# Side-chain swaps in a nanobody against a Syntrophus DUF234 protein

A phenylalanine near the target's N terminus stood at the centre of this site, surrounded by nanobody side chains. The target was a DUF234 domain-containing protein from an unclassified Syntrophus. All structures and binding effects described here were computed, and none was measured.

Target sequence: MWIAETFDQFVAAAYEEVCREKCFSLMKEGRMAFTAIGRWWDRNEEADIVALDEEGGTAWFGECKWSRNKVGIDVYEDLVRKAGLVTWRAGVRRDRFILFSRSGFTEAMTARALQDGVLLK

Starting nanobody: QVQLVESGGGVVQTGDSLMLSCTVSGHTSSIKAMGWFRQTPRKQREFVAAISRSGGSTIYGNSVKGRFTVSRDNAKNMVYLRMNSLKPEDTAVYFCAVLAILGLNPGGGLELIYWGQGTQVTVSS

Residues are numbered sequentially along each chain, without an antibody scheme. That phenylalanine, target F10, touched binder A33, F37, A50, A97, L99 and I113. Beside it, the binder's CDR3 loop ran along a target strand, making backbone hydrogen bonds from target I37 to R43. Each variant was built on the template, the best design up to that point, and compared with it.

## S57N, G108R and L112P

This variant ranked far worse than the starting template. Binder S57 in CDR2 had touched target I3 and F7, while in CDR3, G108 had grazed target W41 and D42, and L112 had rested on target A36, I37 and L52. The variant could not be placed reliably, so its contacts were unknown. Proline suits strand pairing poorly, but any of the swaps could have contributed.

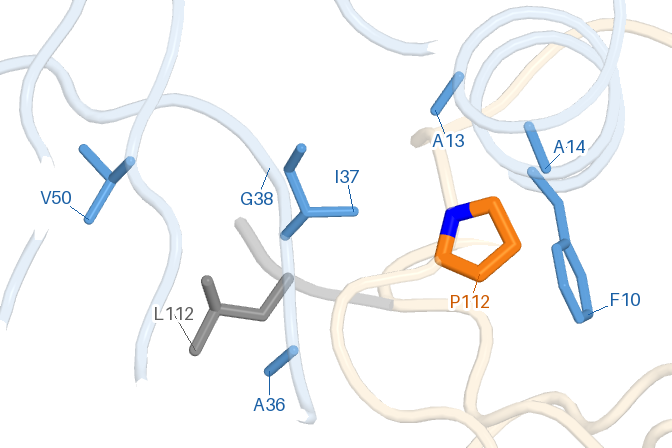
L112P near target A36, I37 and V50, with the variant laid onto the template's pose, the old side chain gray, the new one orange and target residues blue. Dashes in these pictures mark polar contacts in a single prediction; some don't hold up in repeat predictions, and the text doesn't count them.

## Y114L

Y114L was predicted to be neutral, and the template stayed. The CDR3 tyrosine had touched target A36 and hydrogen-bonded to target E54. Leucine kept only the A36 contact, and binder Q1 also lost E54. Meanwhile, binder F47 gained target F10, and binder W115 gained packing on target F34 and T35. Either the hydrogen bond mattered little or these gains offset it.

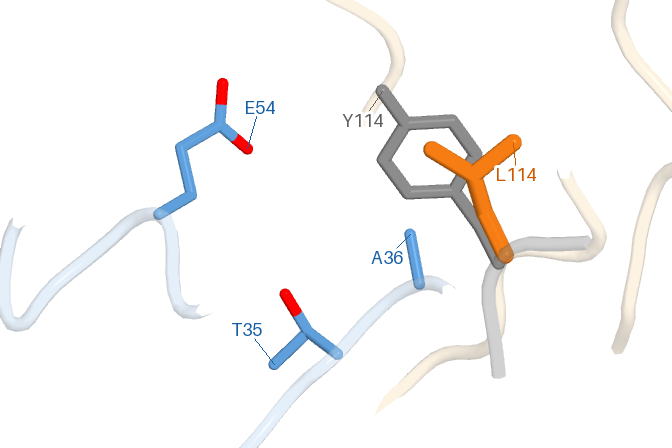
Y114L beside target T35, A36 and E54.

## A33V and L112K

The pair came out behind in the prediction and was dropped. Binder A33 in CDR1 had sat against target F7 and F10, and no dependable pose emerged for the variant. Valine may have crowded those rings, or lysine may have brought an unpaired charge into the nonpolar patch beneath binder position 112.

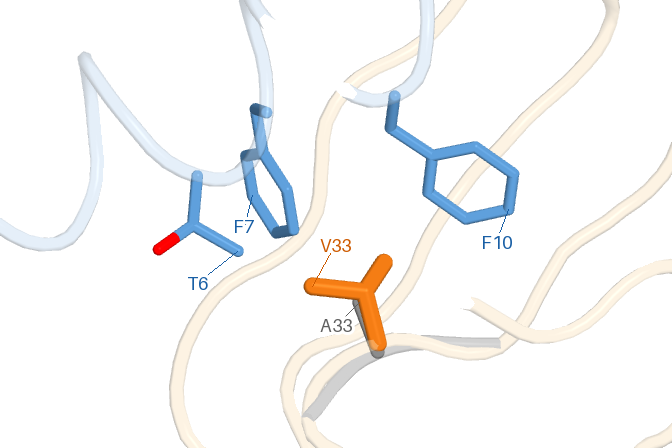
A33V near target T6, F7 and F10, with the variant laid onto the template's pose.

## I101L, L104I and L112F

These CDR3 swaps were expected to give a much weaker binder and were discarded. Binder I101 had only brushed target W41, as L104 had target W40, V86 and T87, whereas L112 had been well seated. The new binding mode was uncertain. Since every swap preserved hydrophobicity, shape was the likelier problem, perhaps the bulk of phenylalanine.

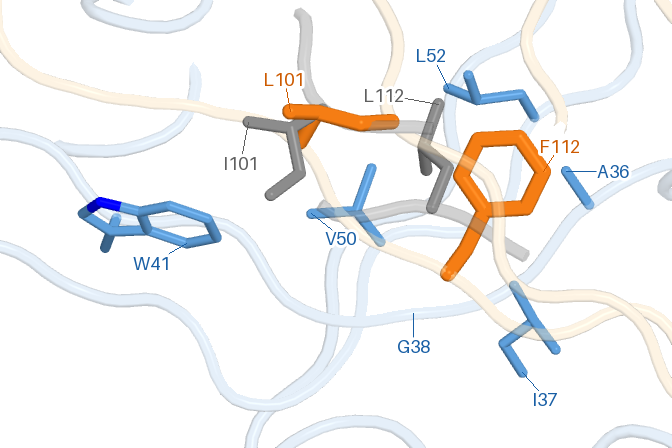
L112F and I101L with target A36, I37, W41 and L52.

## I59T, G107K and L112A

This combination ranked worse, leaving the template unchanged. Binder I59 in CDR2 had leaned on target F7, and binder G107 had shared a backbone hydrogen bond with target R43. With no trustworthy pose, the causes were conjectural: threonine and alanine offer less nonpolar surface, and lysine permits fewer backbone shapes than glycine.

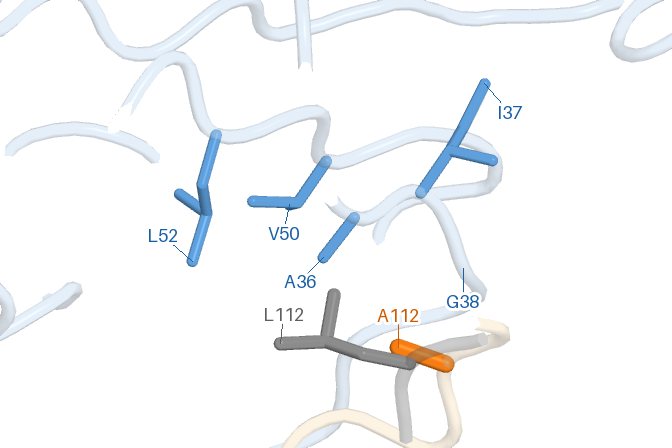
L112A facing target A36, I37, V50 and L52.

## Y114F

Y114F came out level with the template in the prediction and was not adopted. Phenylalanine touched target A36 and E54 but lacked the hydroxyl that had bonded to E54. Together with Y114L, this suggested that the bond added little, as often happens when water can satisfy both partners.

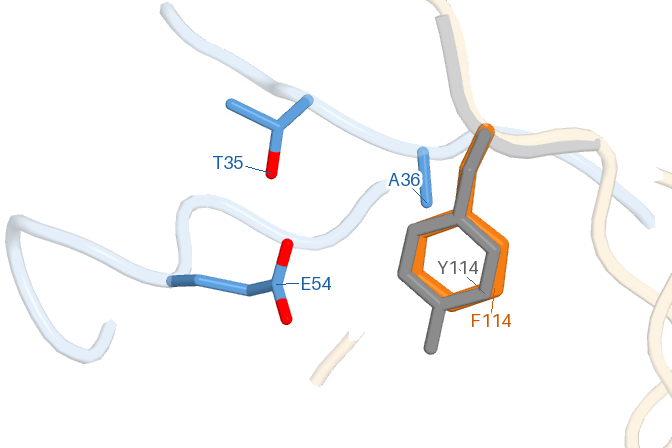
Y114F beside target T35, A36 and E54.

## I59P, G108L and G109Q

The prediction put this variant far behind, and it was set aside. It replaced the binder isoleucine on target F7 and two CDR3 glycines, of which G109 had paired with the backbone of target W41. No reliable complex was obtained. Proline may have distorted CDR2, or the larger residues may have hindered the path of CDR3.

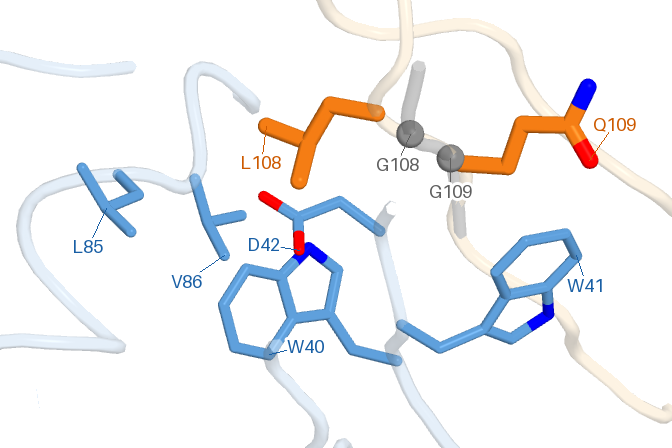
G108L and G109Q near target W40, W41 and D42.

## G103L

G103L was predicted to be beneficial, and the variant became the template. The CDR3 glycine had made no lasting target contact, while leucine just reached target W41. So faint a contact did not fully explain the gain. Leucine might also have reduced the loop's flexibility.

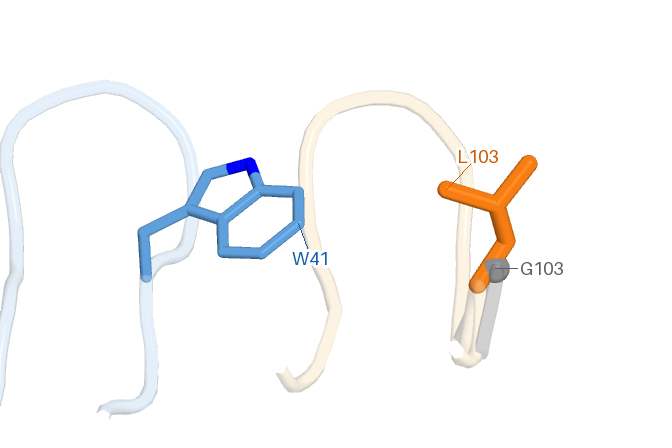
G103L next to target W41.

## L99E and I113L

This variant came out ahead in the prediction, and both CDR3 swaps were carried forward. Binder L99 had touched target T6 and F10. Glutamate lay against Q9 and F10 and hydrogen-bonded to the target backbone at D8 and Q9. Its carbon stem could thus preserve packing while its carboxylate met backbone amides.

Binder L113 retained isoleucine's contact with target F10 and backbone bond to target I37, and added target Q9. Binder W115 traded its backbone bond with target T35 for broader packing, while binder F37 and E111 lost packing on target A14 and R39, respectively. The share due to each swap was unresolved.

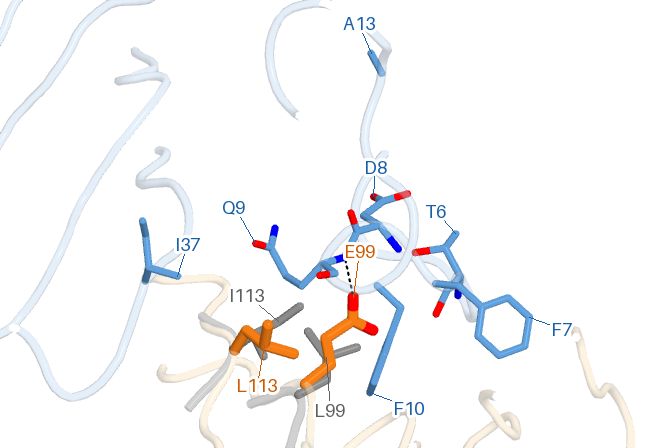
L99E and I113L among target D8, Q9, F10 and I37.

## S52N, N105T and E111D

Expected to be a stronger binder, this variant took over as the template. In CDR2, N52 kept serine's hydrogen bond to target E5 and contact with target F7, though it no longer packed against E5. In CDR3, T105 hydrogen-bonded to target D42, which asparagine had only grazed in the preceding template. Binder D111, like glutamate before it, touched target Q9, paired with the R39 backbone and sat near the like charge of D8.

Elsewhere, binder K32 gained a hydrogen bond to target T6 and a salt bridge to target D8, although binder E99 also drew near that acid. The lysine may have eased this cluster of negative charges, but no single swap could be credited.

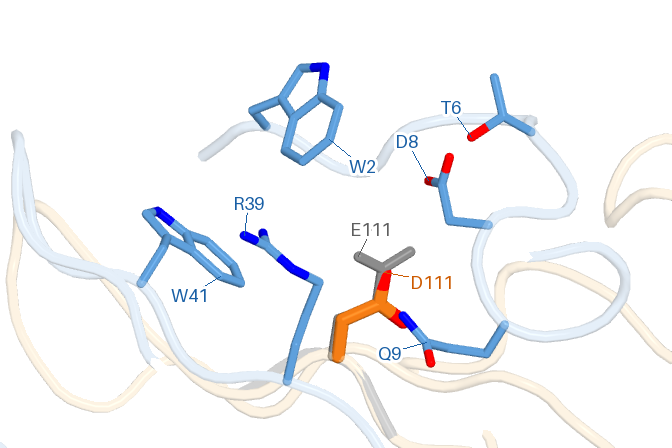
E111D with target D8, Q9, R39 and W41.

## K32Q, G109R and D111E

Together these swaps were predicted to be deleterious, and none was kept. Binder Q32 in CDR1 lost the lysine's hold on target A4, T6 and D8. Binder R109 preserved the backbone bond to target W41 and added packing there, while E111 kept its bond to target R39 but left target Q9. Binder E99 also lost its bond to the D8 backbone. Losses along the target's N-terminal loop plausibly outweighed new bonds from binder P106 and G107 to target T87 and W40.

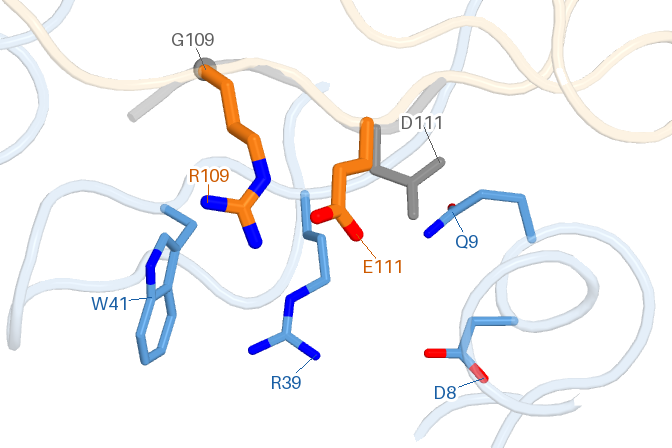
D111E and G109R near target D8, Q9, R39 and W41.

## V98H and L113V

This CDR3 pair ranked worse, so the template held. Binder position 98 only skimmed target F10 before and after, and V113 retained all of leucine's partners. Binder P41 and L112 even gained contacts with target K28 and G38, so the contacts did not explain the result. Histidine may have fitted poorly at the loop's base, or the shorter valine may have packed less snugly.

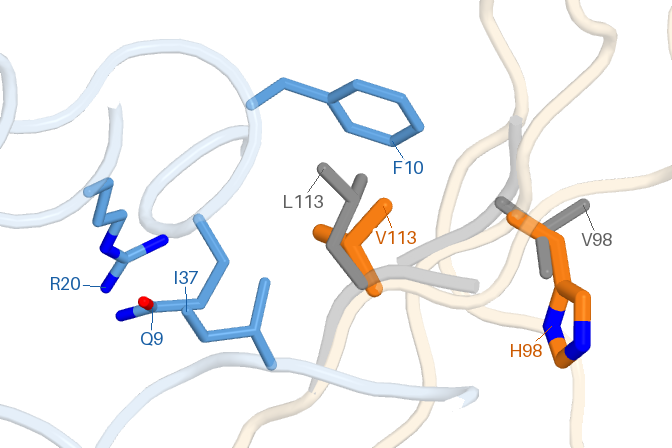
V98H and L113V with target Q9, F10, R20 and I37.

## L103R and L112Y

A much weaker binder was predicted, and the variant was dropped. Binder L103 had settled against target W41 in this template, but arginine scarcely reached it. Binder Y112 kept target A36 while losing I37 and L52. Both positions gave up nonpolar contact, and the tyrosine ring seemed a poor match for leucine's seat.

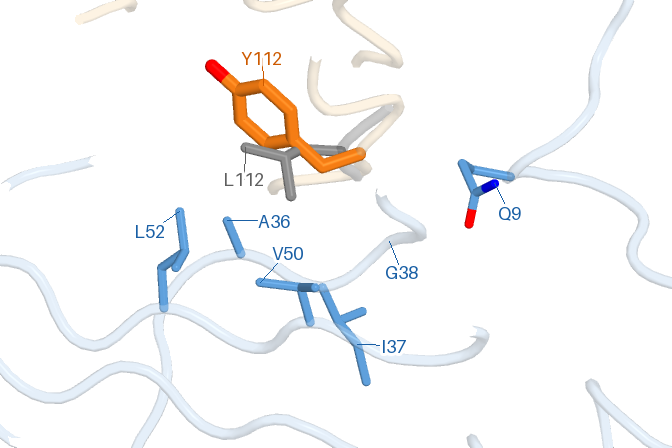
L112Y facing target A36, I37, V50 and L52.

## L112P

On its own, L112P was predicted to be strongly deleterious and was rejected. Leucine had packed against target A36, I37 and L52, whereas the proline variant had no convincing pose. Proline probably both removed that packing and disturbed the strand between binder D111 and L113. This swap could therefore have sufficed for the earlier setback alongside S57N and G108R.

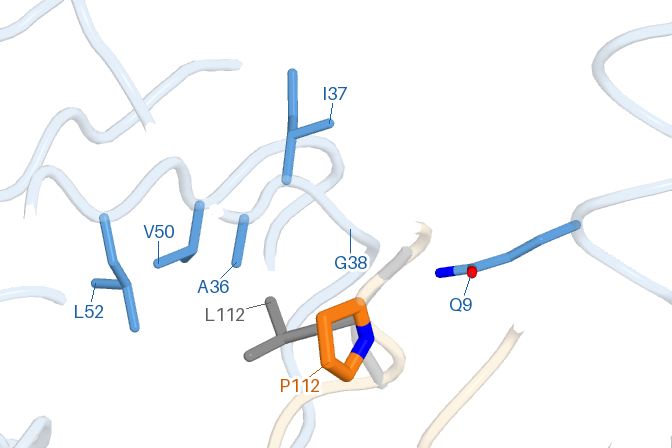
L112P facing target A36, I37, G38 and L52.

## V98A and G109Q

This variant fell far behind in the prediction and was not retained. Binder A98, like valine, hardly met target F10. Binder Q109 kept the backbone bond to target W41 and added packing, and binder P106 and G107 again bonded to target T87 and W40. However, binder K32 lost its hydrogen bond to target T6, and binder F47 lost target V11. These shifts did not readily explain so large a drop. Weaker support for CDR3 or strain from replacing glycine might have contributed.

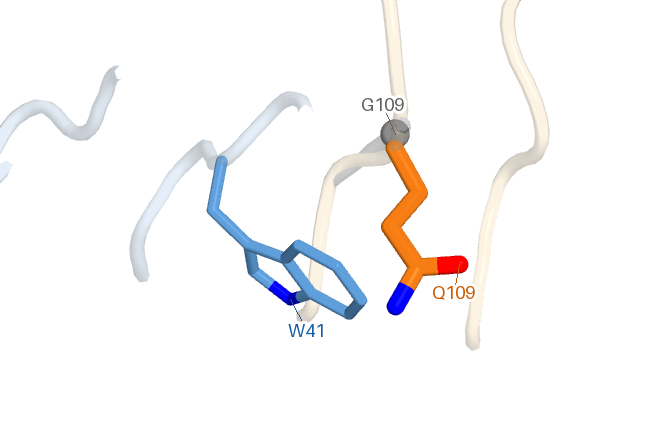
G109Q next to target W41.

## The resulting design and what the target favored

The best design carried S52N, L99E, G103L, N105T, E111D and I113L, and it ranked far better than the start, with a confidently predicted interface.

Final nanobody: QVQLVESGGGVVQTGDSLMLSCTVSGHTSSIKAMGWFRQTPRKQREFVAAINRSGGSTIYGNSVKGRFTVSRDNAKNMVYLRMNSLKPEDTAVYFCAVEAILLLTPGGGLDLLYWGQGTQVTVSS

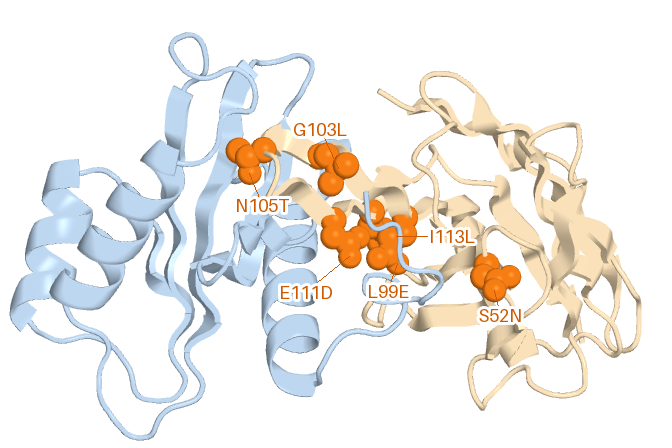
The whole final complex, with the target pale blue, the binder pale orange and side chains that differ from the start as orange spheres.

The predictions favored a CDR3 whose backbone at G107, G109, D111 and L113 paired with target R43, W41, R39 and I37. They favored leucine at binder 112, on target A36, I37 and L52. Every variant replacing it ranked worse, although only proline was tested alone. Around target F7 and F10, the preferred design kept small side chains at binder 33, 50 and 97 and aromatic ones at 37 and 47. Binder L110 and W115, never swapped, supplied further packing.

At the edges, the predictions favored leucine at binder 103 near target W41. With less certainty, because swaps came in groups, they favored glutamate at 99 against the target backbone, lysine at 32 by target D8, and small hydrogen-bonding side chains at 52 and 105. Binder position 114 tolerated leucine or phenylalanine. The predictions argued against proline in the paired strand and, more tentatively, against replacing binder V98 or the glycines at 107 to 109, even where a variant gained contacts.